The target is DELTA-stichotoxin-Hmg2a from Heteractis magnifica.

Target sequence: SAALAGTIIEGASLGFQILDKVLGELGKVSRKIAVGVDNESGGSWTALNAYFRSGTTDVILPEFVPNQKALLYSGRKDTGPVATGAVAAFAYYMSNGHTLGVMFSVPFDYNFYSNWWDVKVYSGKRRADQGMYEDMYYGNPYRGDNGWHQKNLGYGLRMKGIMTSAGEAILQIRISR

Starting minibinder: MKILEKLYEAFEEKGYKDVEILALRKKTEEDDETGKLRQFLVTKFKESNGNELPLGLEFKDEDKEEVEELVK

The predicted pose of the binder on its target:
Amino acid sequence: SAALAGTIIEGASLGFQILDKVLGELGKVSRKIAVGVDNESGGSWTALNAYFRSGTTDVILPEFVPNQKALLYSGRKDTGPVATGAVAAFAYYMSNGHTLGVMFSVPFDYNFYSNWWDVKVYSGKRRADQGMYEDMYYGNPYRGDNGWHQKNLGYGLRMKGIMTSAGEAILQIRISR
Amino acid sequence: MKILEKLYEAFEEKGYKDVEILALRKKTEEDDETGKLRQFLVTKFKESNGNELPLGLEFKDEDKEEVEELVK
């Protein structure tokens, strides 16, 4: 009964079925997210860090993600009488010398805000921080609208991904050439 | 105790700086474990650096009238 979040799987196995299981590992939490990123980039990735603007995580980013593998990750809101969402950016250093950044936002309140996400490649090695989060959130992010989106990331890479619209969210991403 | 004071204490506890409150509203949410209803004063706020986030502060029936005045 080992936990899925914080591990890698075959890239071809990534999907909502596995990500629903990752969500289940978090228990009853009204704001949580399961994240899967399939590395079909042709290179390998090494974890840098995660930056949480709001909320937290119970797992560590998978340290090494070979080509054709997918990482699994998760986040959740803080508990208690002061409620917030799950809002973060995390970063992987890629073997091509650049950094893959992933941003997600699962807000506490949907009357003011929506789910948002983005993926961006940064030149060189760059840890996730407030600046990386802001660059994506206040740039041109995708809304978590249950629809697939695509983006050219530069550096010969493309992204295809989807984020659901609910408070128990799934973010599924594939990075390819 | 004034609900606004509690709200600003919550901002301080979370480390938010130079907060400007942009909007307030009430929200009721069911506690997943107990099934009891929880009431929240929800803020849309802005920090000095321009970042915006929602924050919810749980309140009890004794604070209800003060919250109603704030969100009108």
């Amino acid at each position: 009964s080992a936990a899925l979040a914080g591990t890698i799987i075959e890239g071809a196995s990534l999907g909502f079925q596995i990500l629903d299981k990752v969500l289940g590992e978090l228990g009853k939490v009204s704001r949580k997210i399961a994240v899967g990123v399939d590395n079909e980039s042709g290179g390998s990735w090494t974890a840098l860090n995660a930056y949480f603007r709001s909320g937290t995580t119970d797992v560590i980013l998978p340290e090494f993600v070979p080509n054709q593998k997918a990482l699994l990750y998760s986040g959740r809101k803080d508990t208690g009488p002061v409620a917030t969402g799950a809002v973060a950016a995390f970063a992987y250093y890629m073997s091509n010398g650049h950094t893959l950044g992933v941003m997600f936002s699962v807000p506490f309140d949907y009357n003011f805000y929506s789910n948002w996400w983005d993926v961006k490649v940064y030149s060189g090695k760059r840890r996730a921080d407030q600046g990386m989060y802001e660059d994506m959130y206040y740039g041109n992010p995708y809304r978590g609208d249950n629809g697939w989106h695509q983006k050219n990331l530069g550096y010969g890479l493309r992204m295809k991904g989807i984020m659901t619209s609910a408070g128990e969210a799934i973010l599924q991403i594939r990075i390819s050439r | 105790m004034k609900i606004l004071e509690k709200l600003y204490e919550a901002f301080e506890e979370k480390g938010y700086k130079d907060v400007e409150i942009l909007a307030l509203r009430k929200k009721t949410e069911e506690d997943d474990e107990t099934g009891k209803l929880r009431q929240f004063l929800v803020t849309k706020f802005k920090e000095s650096n321009g970042n915006e986030l929602p924050l919810g502060l749980e309140f009890k029936d004794e604070d209800k009238e003060e919250v109603e005045e704030l969100v009108k």

All structures and binding outcomes here are computed predictions, not laboratory measurements.

What happens if we mutate the binder's arginine 25 to lysine? On the first strand, Arg25 forms a salt bridge with target Asp109 and rests against Asn111 and Phe112.

Prediction: The design ranks worse, and the binder cannot be placed with confidence. Lysine keeps the charge, so arginine's broad, flat tip probably matters too.

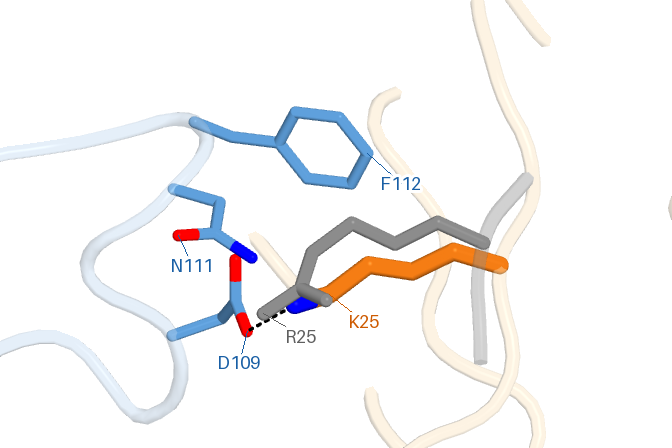
Arginine 25 to lysine, with the old side chain gray, the new one orange, and target Asp109, Asn111 and Phe112 blue. Throughout, dashed lines are the polar contacts of just the one model drawn; the text counts only contacts that most of the models share.

How about leucine 57 to phenylalanine? This third-strand residue only grazes target Pro81 and Val82.

Prediction: It probably ranks worse. The ring merely brushes Pro81, and among other shifts, binder Ala10 loses contact with target Val82. The added bulk may disturb nearby packing.

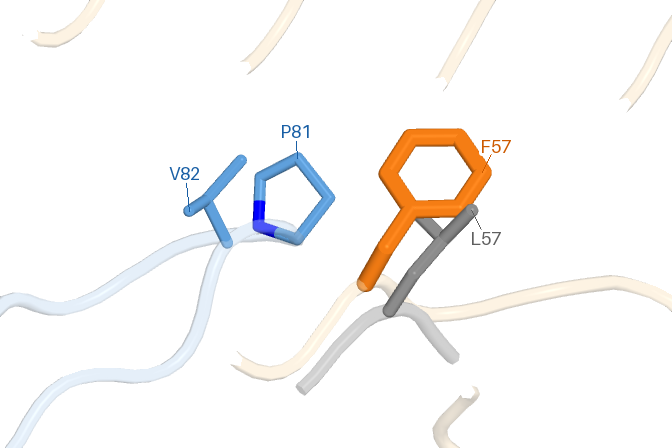
Leucine 57 to phenylalanine, beside target Pro81 and Val82.

What would you expect from proline 54 to alanine? Pro54 sits in the third strand, against target Pro107, Asp109 and Tyr113.

Prediction: The mutant ranks better and becomes the working design. Alanine keeps only the Tyr113 contact, while the backbone of binder Glu52 gains a hydrogen bond to target Arg53. Proline's ring restricts the backbone, so removing it may let the strand settle more comfortably.

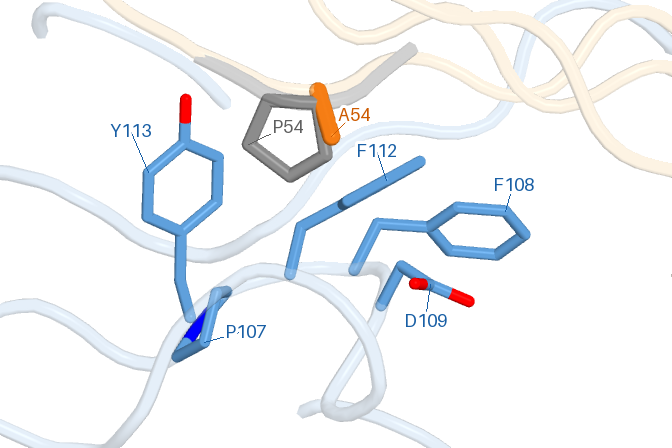
Proline 54 to alanine, with target Pro107, Phe108, Asp109, Phe112 and Tyr113.

What if we pair asparagine 51 to glycine with glutamate 58 to threonine, both on the third strand? Asn51 hydrogen-bonds to target Glu134 and touches Tyr138. Binder Glu58 lies against target Pro81, their backbones hydrogen-bonded.

Prediction: Together they rank better, and both enter the working design. Gly51 bonds through its backbone to target Arg53 and Glu134, and Thr58 keeps the backbone bond. Binder Asp32 and Asn49 gain hydrogen bonds to target Ser30 and Gln130, respectively. Neither mutation can be credited alone.

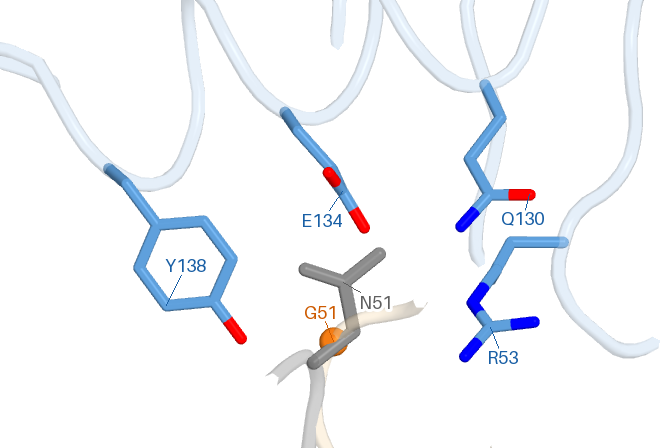
Asparagine 51 to glycine, with target Arg53, Gln130, Glu134 and Tyr138.

Where does aspartate 32 to glutamate, with glycine 51 to asparagine, take us? From a binder loop, Asp32 touches target Val29, hydrogen-bonds to Ser30 and forms a salt bridge with Lys77. Gly51 has the backbone bonds just described.

Prediction: This pair ranks worse. Glu32 keeps the salt bridge but trades target Ser30 for Lys28, while Asn51 recovers its earlier contacts. The longer acid may fit the loop poorly, though this round cannot separate the mutations.

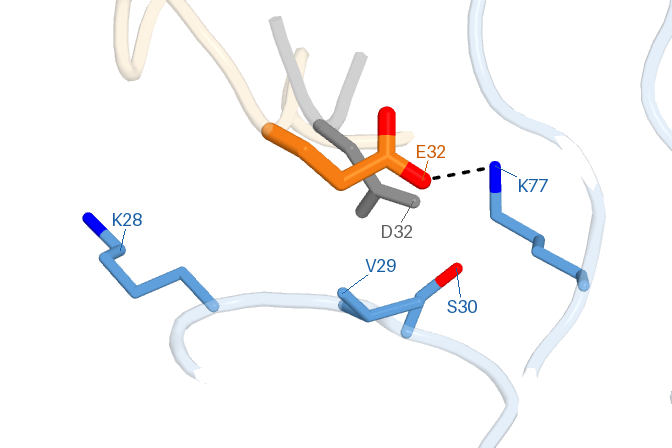
Aspartate 32 to glutamate, near target Lys28, Val29, Ser30 and Lys77.

What comes of combining glutamate 47 to aspartate, glycine 51 to asparagine, glutamate 52 to tyrosine and glycine 56 to alanine? Second-strand Glu47 pairs with target Arg53, which Gly51 also contacts. On the third strand, Glu52 hydrogen-bonds to target Tyr113 and Tyr138, and Gly56 to the backbone of target Ala83.

Prediction: The combination ranks far worse. Asp47 keeps the salt bridge, Asn51 bonds to target Glu134, and Ala56 adds packing against target Ala83 and Phe108. Tyr52 touches Tyr113 without the hydrogen bond, one possible cause among several.

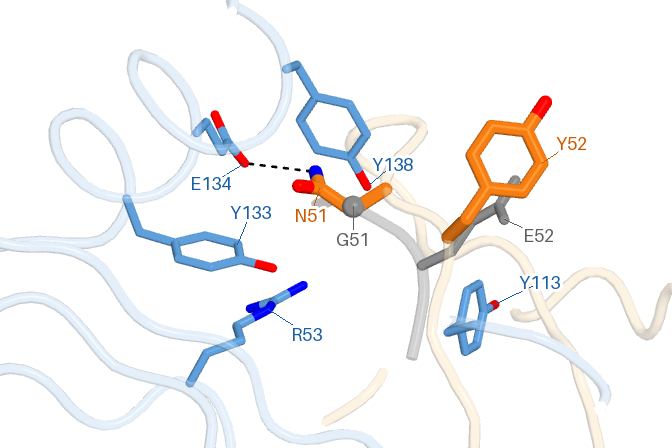
Glycine 51 to asparagine and glutamate 52 to tyrosine, with target Arg53, Tyr113, Tyr133, Glu134 and Tyr138.

And aspartate 32 to glutamate alongside valine 42 to serine? Asp32 engages target Val29, Ser30 and Lys77, while second-strand Val42 leans on target Asp109 and Phe112.

Prediction: The result ranks far worse, and no reliable arrangement of the complex emerges. Disturbing the loop and the strand together may be too much, but there are no contacts to confirm it.

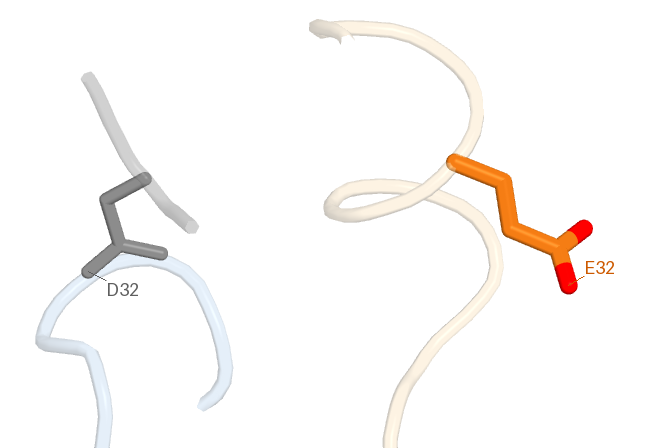
Aspartate 32 to glutamate, with the old binder overlaid on the new pose and no target residue close enough to draw.

What does glycine 51 to asparagine do alone? The glycine's backbone bonds to target Arg53 and Glu134.

Prediction: The design ranks about the same, and glycine stays. Asn51 touches both partners and hydrogen-bonds to Glu134, apparently an even trade.

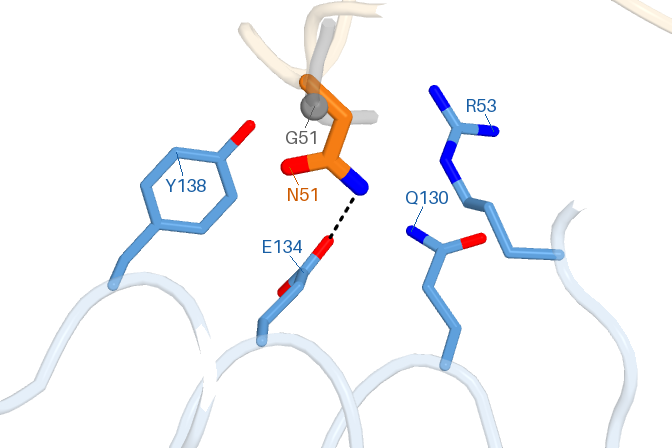
Glycine 51 to asparagine, among target Arg53, Gln130, Glu134 and Tyr138.

How does lysine 14 to arginine fare? From the binder's first helix, Lys14 makes a salt bridge with target Asp78 and touches Val82.

Prediction: The ranking is essentially unchanged, so lysine remains. Arginine preserves both interactions, suggesting that either long, positive side chain serves.

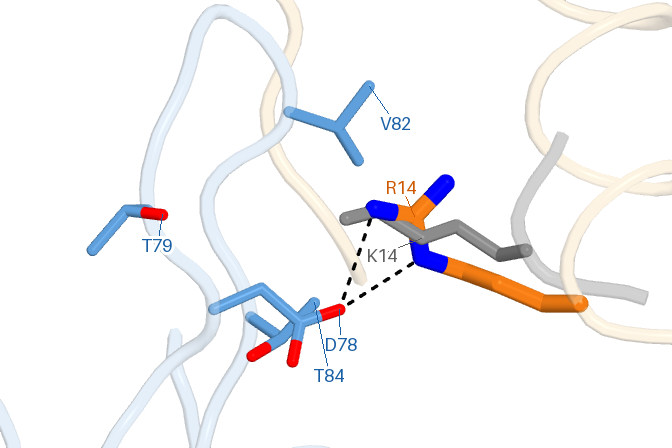
Lysine 14 to arginine, with target Asp78, Thr79, Val82 and Thr84.

What about glutamate 52 to phenylalanine? Glu52 hydrogen-bonds to target Tyr113 through its side chain and to Tyr138 through its backbone.

Prediction: This one ranks far worse. Phe52 keeps the backbone bond and lies against Tyr138, but its ring cannot replace the bond to Tyr113. Binder Phe40 also loses contact with target Ala83. Glutamate's flexible, polar side chain seems to suit this spot better than a ring.

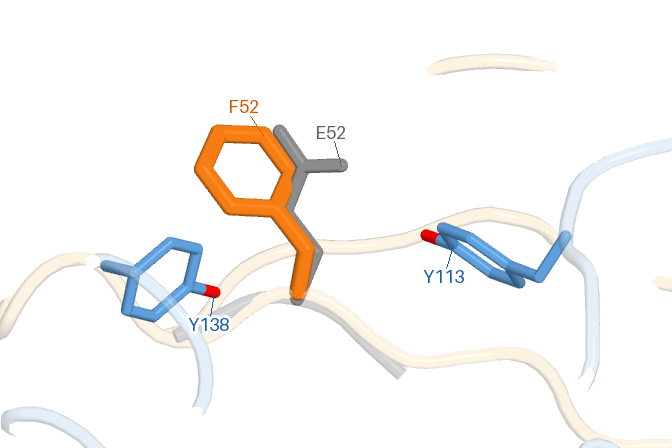
Glutamate 52 to phenylalanine, beside target Tyr113 and Tyr138.

What follows from aspartate 32 to glutamate by itself? Recall that Asp32 meets target Val29, Ser30 and Lys77.

Prediction: It ranks worse than the working design. Glu32 keeps the Ser30 bonds and reaches target Lys28, but loses the Lys77 salt bridge. An earlier Glu32 variant kept that bridge and also fell behind, so extra length is a likelier explanation than any single lost bond.

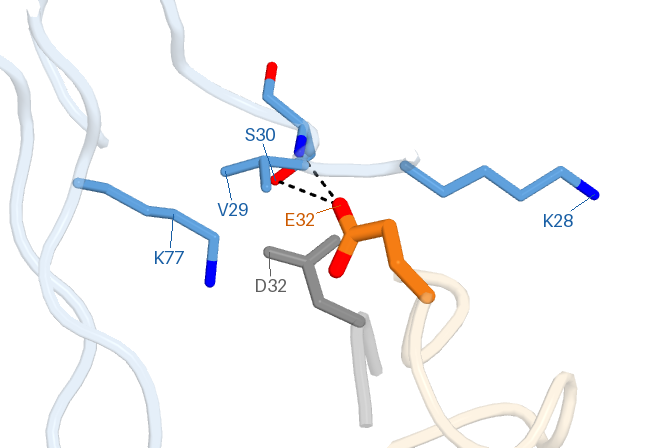
Aspartate 32 to glutamate, with target Lys28, Val29, Ser30 and Lys77.

How would you rank glutamate 13 to phenylalanine, arginine 25 to glutamate, lysine 27 to valine and aspartate 32 to tyrosine together? In the helix, Glu13 skims target Val82. First-strand Arg25 and Lys27 both pair with target Asp109, and Lys27 also contacts target Phe108, near the like-charged Arg31. Asp32 holds target Ser30 and Lys77.

Prediction: The set ranks far worse, with no trustworthy placement of the binder. Removing both positive partners of Asp109 and putting an acid beside it is a plausible cause, though not an isolated one.

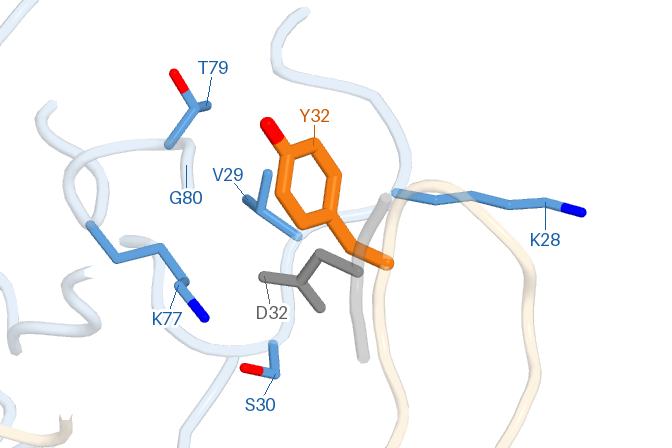
Aspartate 32 to tyrosine, with target Lys28, Val29, Ser30, Lys77, Thr79 and Gly80.

What if glutamate 29 to asparagine accompanies threonine 58 to leucine? First-strand Glu29 hydrogen-bonds to target Ser30 and forms a salt bridge with Arg31. Binder Thr58 shares a backbone bond with target Pro81.

Prediction: The two rank worse. Asn29 gives up both polar interactions and touches target Phe108, while Leu58 keeps the backbone bond and rests on Pro81. Losing the negative charge beside Arg31 may contribute.

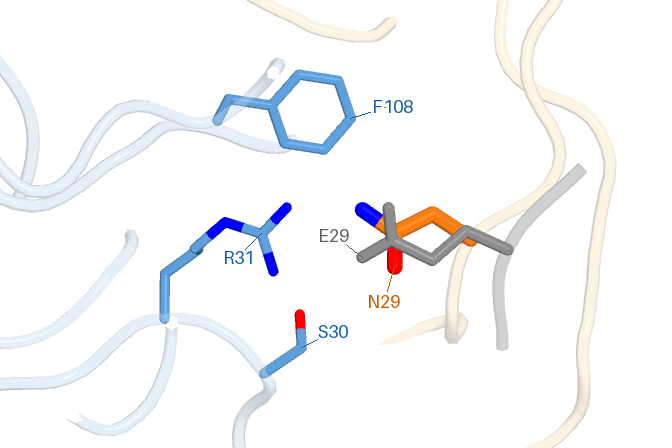
Glutamate 29 to asparagine, near target Ser30, Arg31 and Phe108.

Where do glutamate 29 to aspartate, glycine 50 to serine, glycine 51 to tyrosine and threonine 58 to isoleucine leave us? Glu29 engages target Ser30 and Arg31, and Thr58 bonds to target Pro81. Gly51 bonds to target Arg53 and Glu134, which its neighbour Gly50 scarcely reaches.

Prediction: This variant ranks far worse, and its position on the target is uncertain. Replacing adjacent glycines could strain or crowd the third strand, but no contacts are available to check.

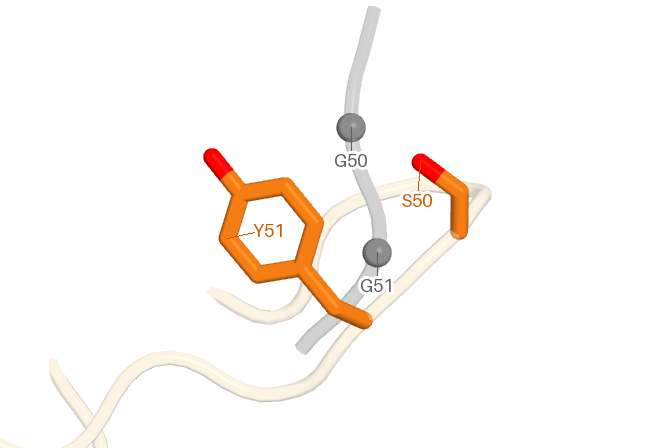
Glycine 51 to tyrosine and glycine 50 to serine, with the old binder overlaid on the new pose and no target residue within drawing range.

What do you make of lysine 27 to valine, glycine 51 to glutamine, glutamate 52 to tyrosine and glycine 56 to valine? Lys27 contacts target Phe108 and Asp109. The other three hydrogen-bond the third strand to target Arg53, Glu134, Tyr113, Tyr138 and Ala83.

Prediction: They rank far worse and yield no dependable model of the complex. Lost polar bonds and added bulk may both play a part.

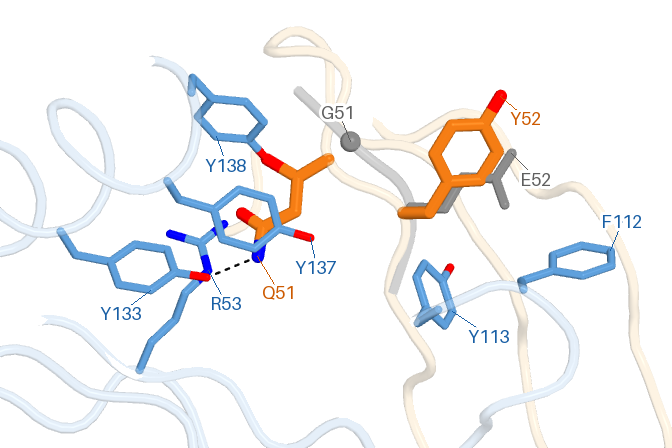
Glycine 51 to glutamine and glutamate 52 to tyrosine, with the old binder overlaid on the new pose near target Arg53, Phe112, Tyr113, Tyr133, Tyr137 and Tyr138.

How does leucine 57 to tryptophan compare? Leu57 makes only glancing contact with target Pro81 and Val82.

Prediction: Tryptophan ranks slightly worse. It settles against Val82, while binder Ala10 loses that contact, as it does with phenylalanine here. A large ring may simply displace existing packing.

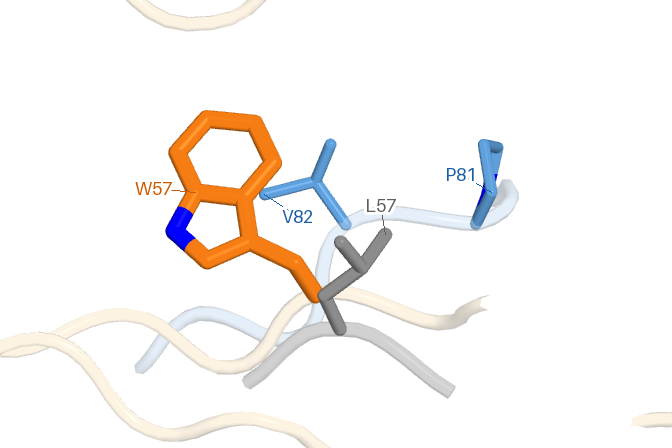
Leucine 57 to tryptophan, beside target Pro81 and Val82.

And glycine 51 to glutamine alone? Again we start from backbone bonds to target Arg53 and Glu134.

Prediction: The design ranks far worse. Gln51 hydrogen-bonds to both and touches target Tyr133 and Tyr138, so its own contacts do not explain the drop. Binder Tyr16, Phe40 and Asn49 each lose an interaction, hinting that the longer side chain shifts the wider interface.

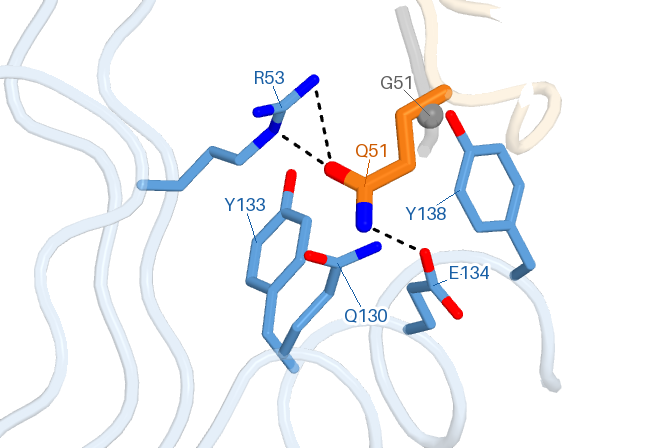
Glycine 51 to glutamine, with target Arg53, Gln130, Tyr133, Glu134 and Tyr138.

What happens with leucine 24 to methionine, valine 42 to serine, glycine 51 to asparagine and threonine 58 to glutamate? First-strand Leu24 has no consistent target contact. Val42 rests on target Asp109 and Phe112, Gly51 bonds to target Arg53 and Glu134, and Thr58 to target Pro81.

Prediction: This round ranks better, and all four mutations join the working design. Ser42 hydrogen-bonds to Asp109, which loses its salt bridge to binder Lys27. Met24 makes no steady contact, and Asn51 and Glu58 restore their starting interactions. A hydroxyl may suit Asp109 better than valine does, yet Ser42 also appears in a far worse design with Glu32, so any benefit seems to depend on context.

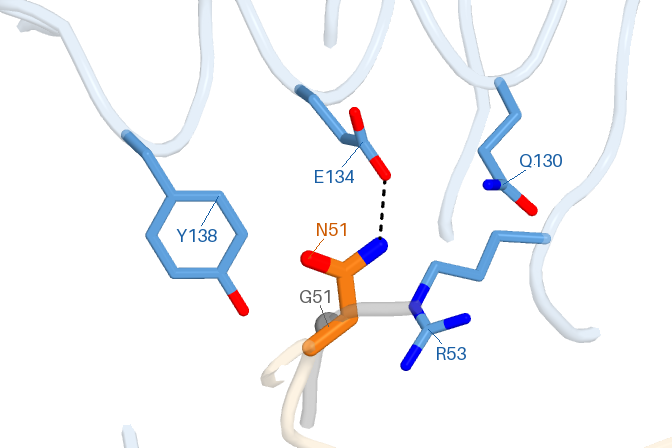
Glycine 51 to asparagine, beside target Arg53, Gln130, Glu134 and Tyr138.

This working design is the best overall, ranking far better than the start with a confidently predicted interface. Its net mutations are leucine 24 to methionine, valine 42 to serine and proline 54 to alanine.

Final sequence: MKILEKLYEAFEEKGYKDVEILAMRKKTEEDDETGKLRQFLSTKFKESNGNELALGLEFKDEDKEEVEELVK

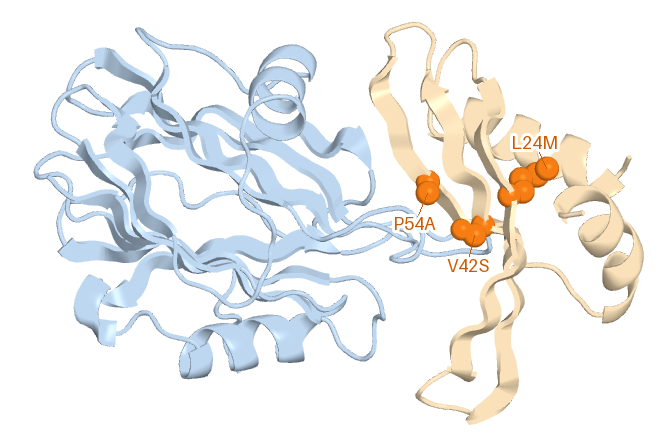
The final complex, with the target pale blue, the binder pale orange and side chains that differ from the start as orange spheres.

So what does this target want from a binder? The predictions favor a third strand whose backbone bonds to target Ala83 and Pro81 through positions 56 and 58, with alanine rather than proline at 54, the only improvement traced to a single mutation. They favor glutamate at 52 facing target Tyr113, and glycine or asparagine at 51.

Around target Asp109 and Phe112, they favor arginine at 25 and, in the final combination, serine at 42. Elsewhere they favor the short aspartate at 32, lysine or arginine at 14 opposite target Asp78, and possibly glutamate at 29 opposite target Arg31.

They argue against lysine at 25, glutamate at 32, glutamine at 51, aromatic rings at 52 and, more tentatively, rings at 57. Keeping a charge or adding contacts does not ensure better predicted binding, because the side chain's size and shape also appear to matter.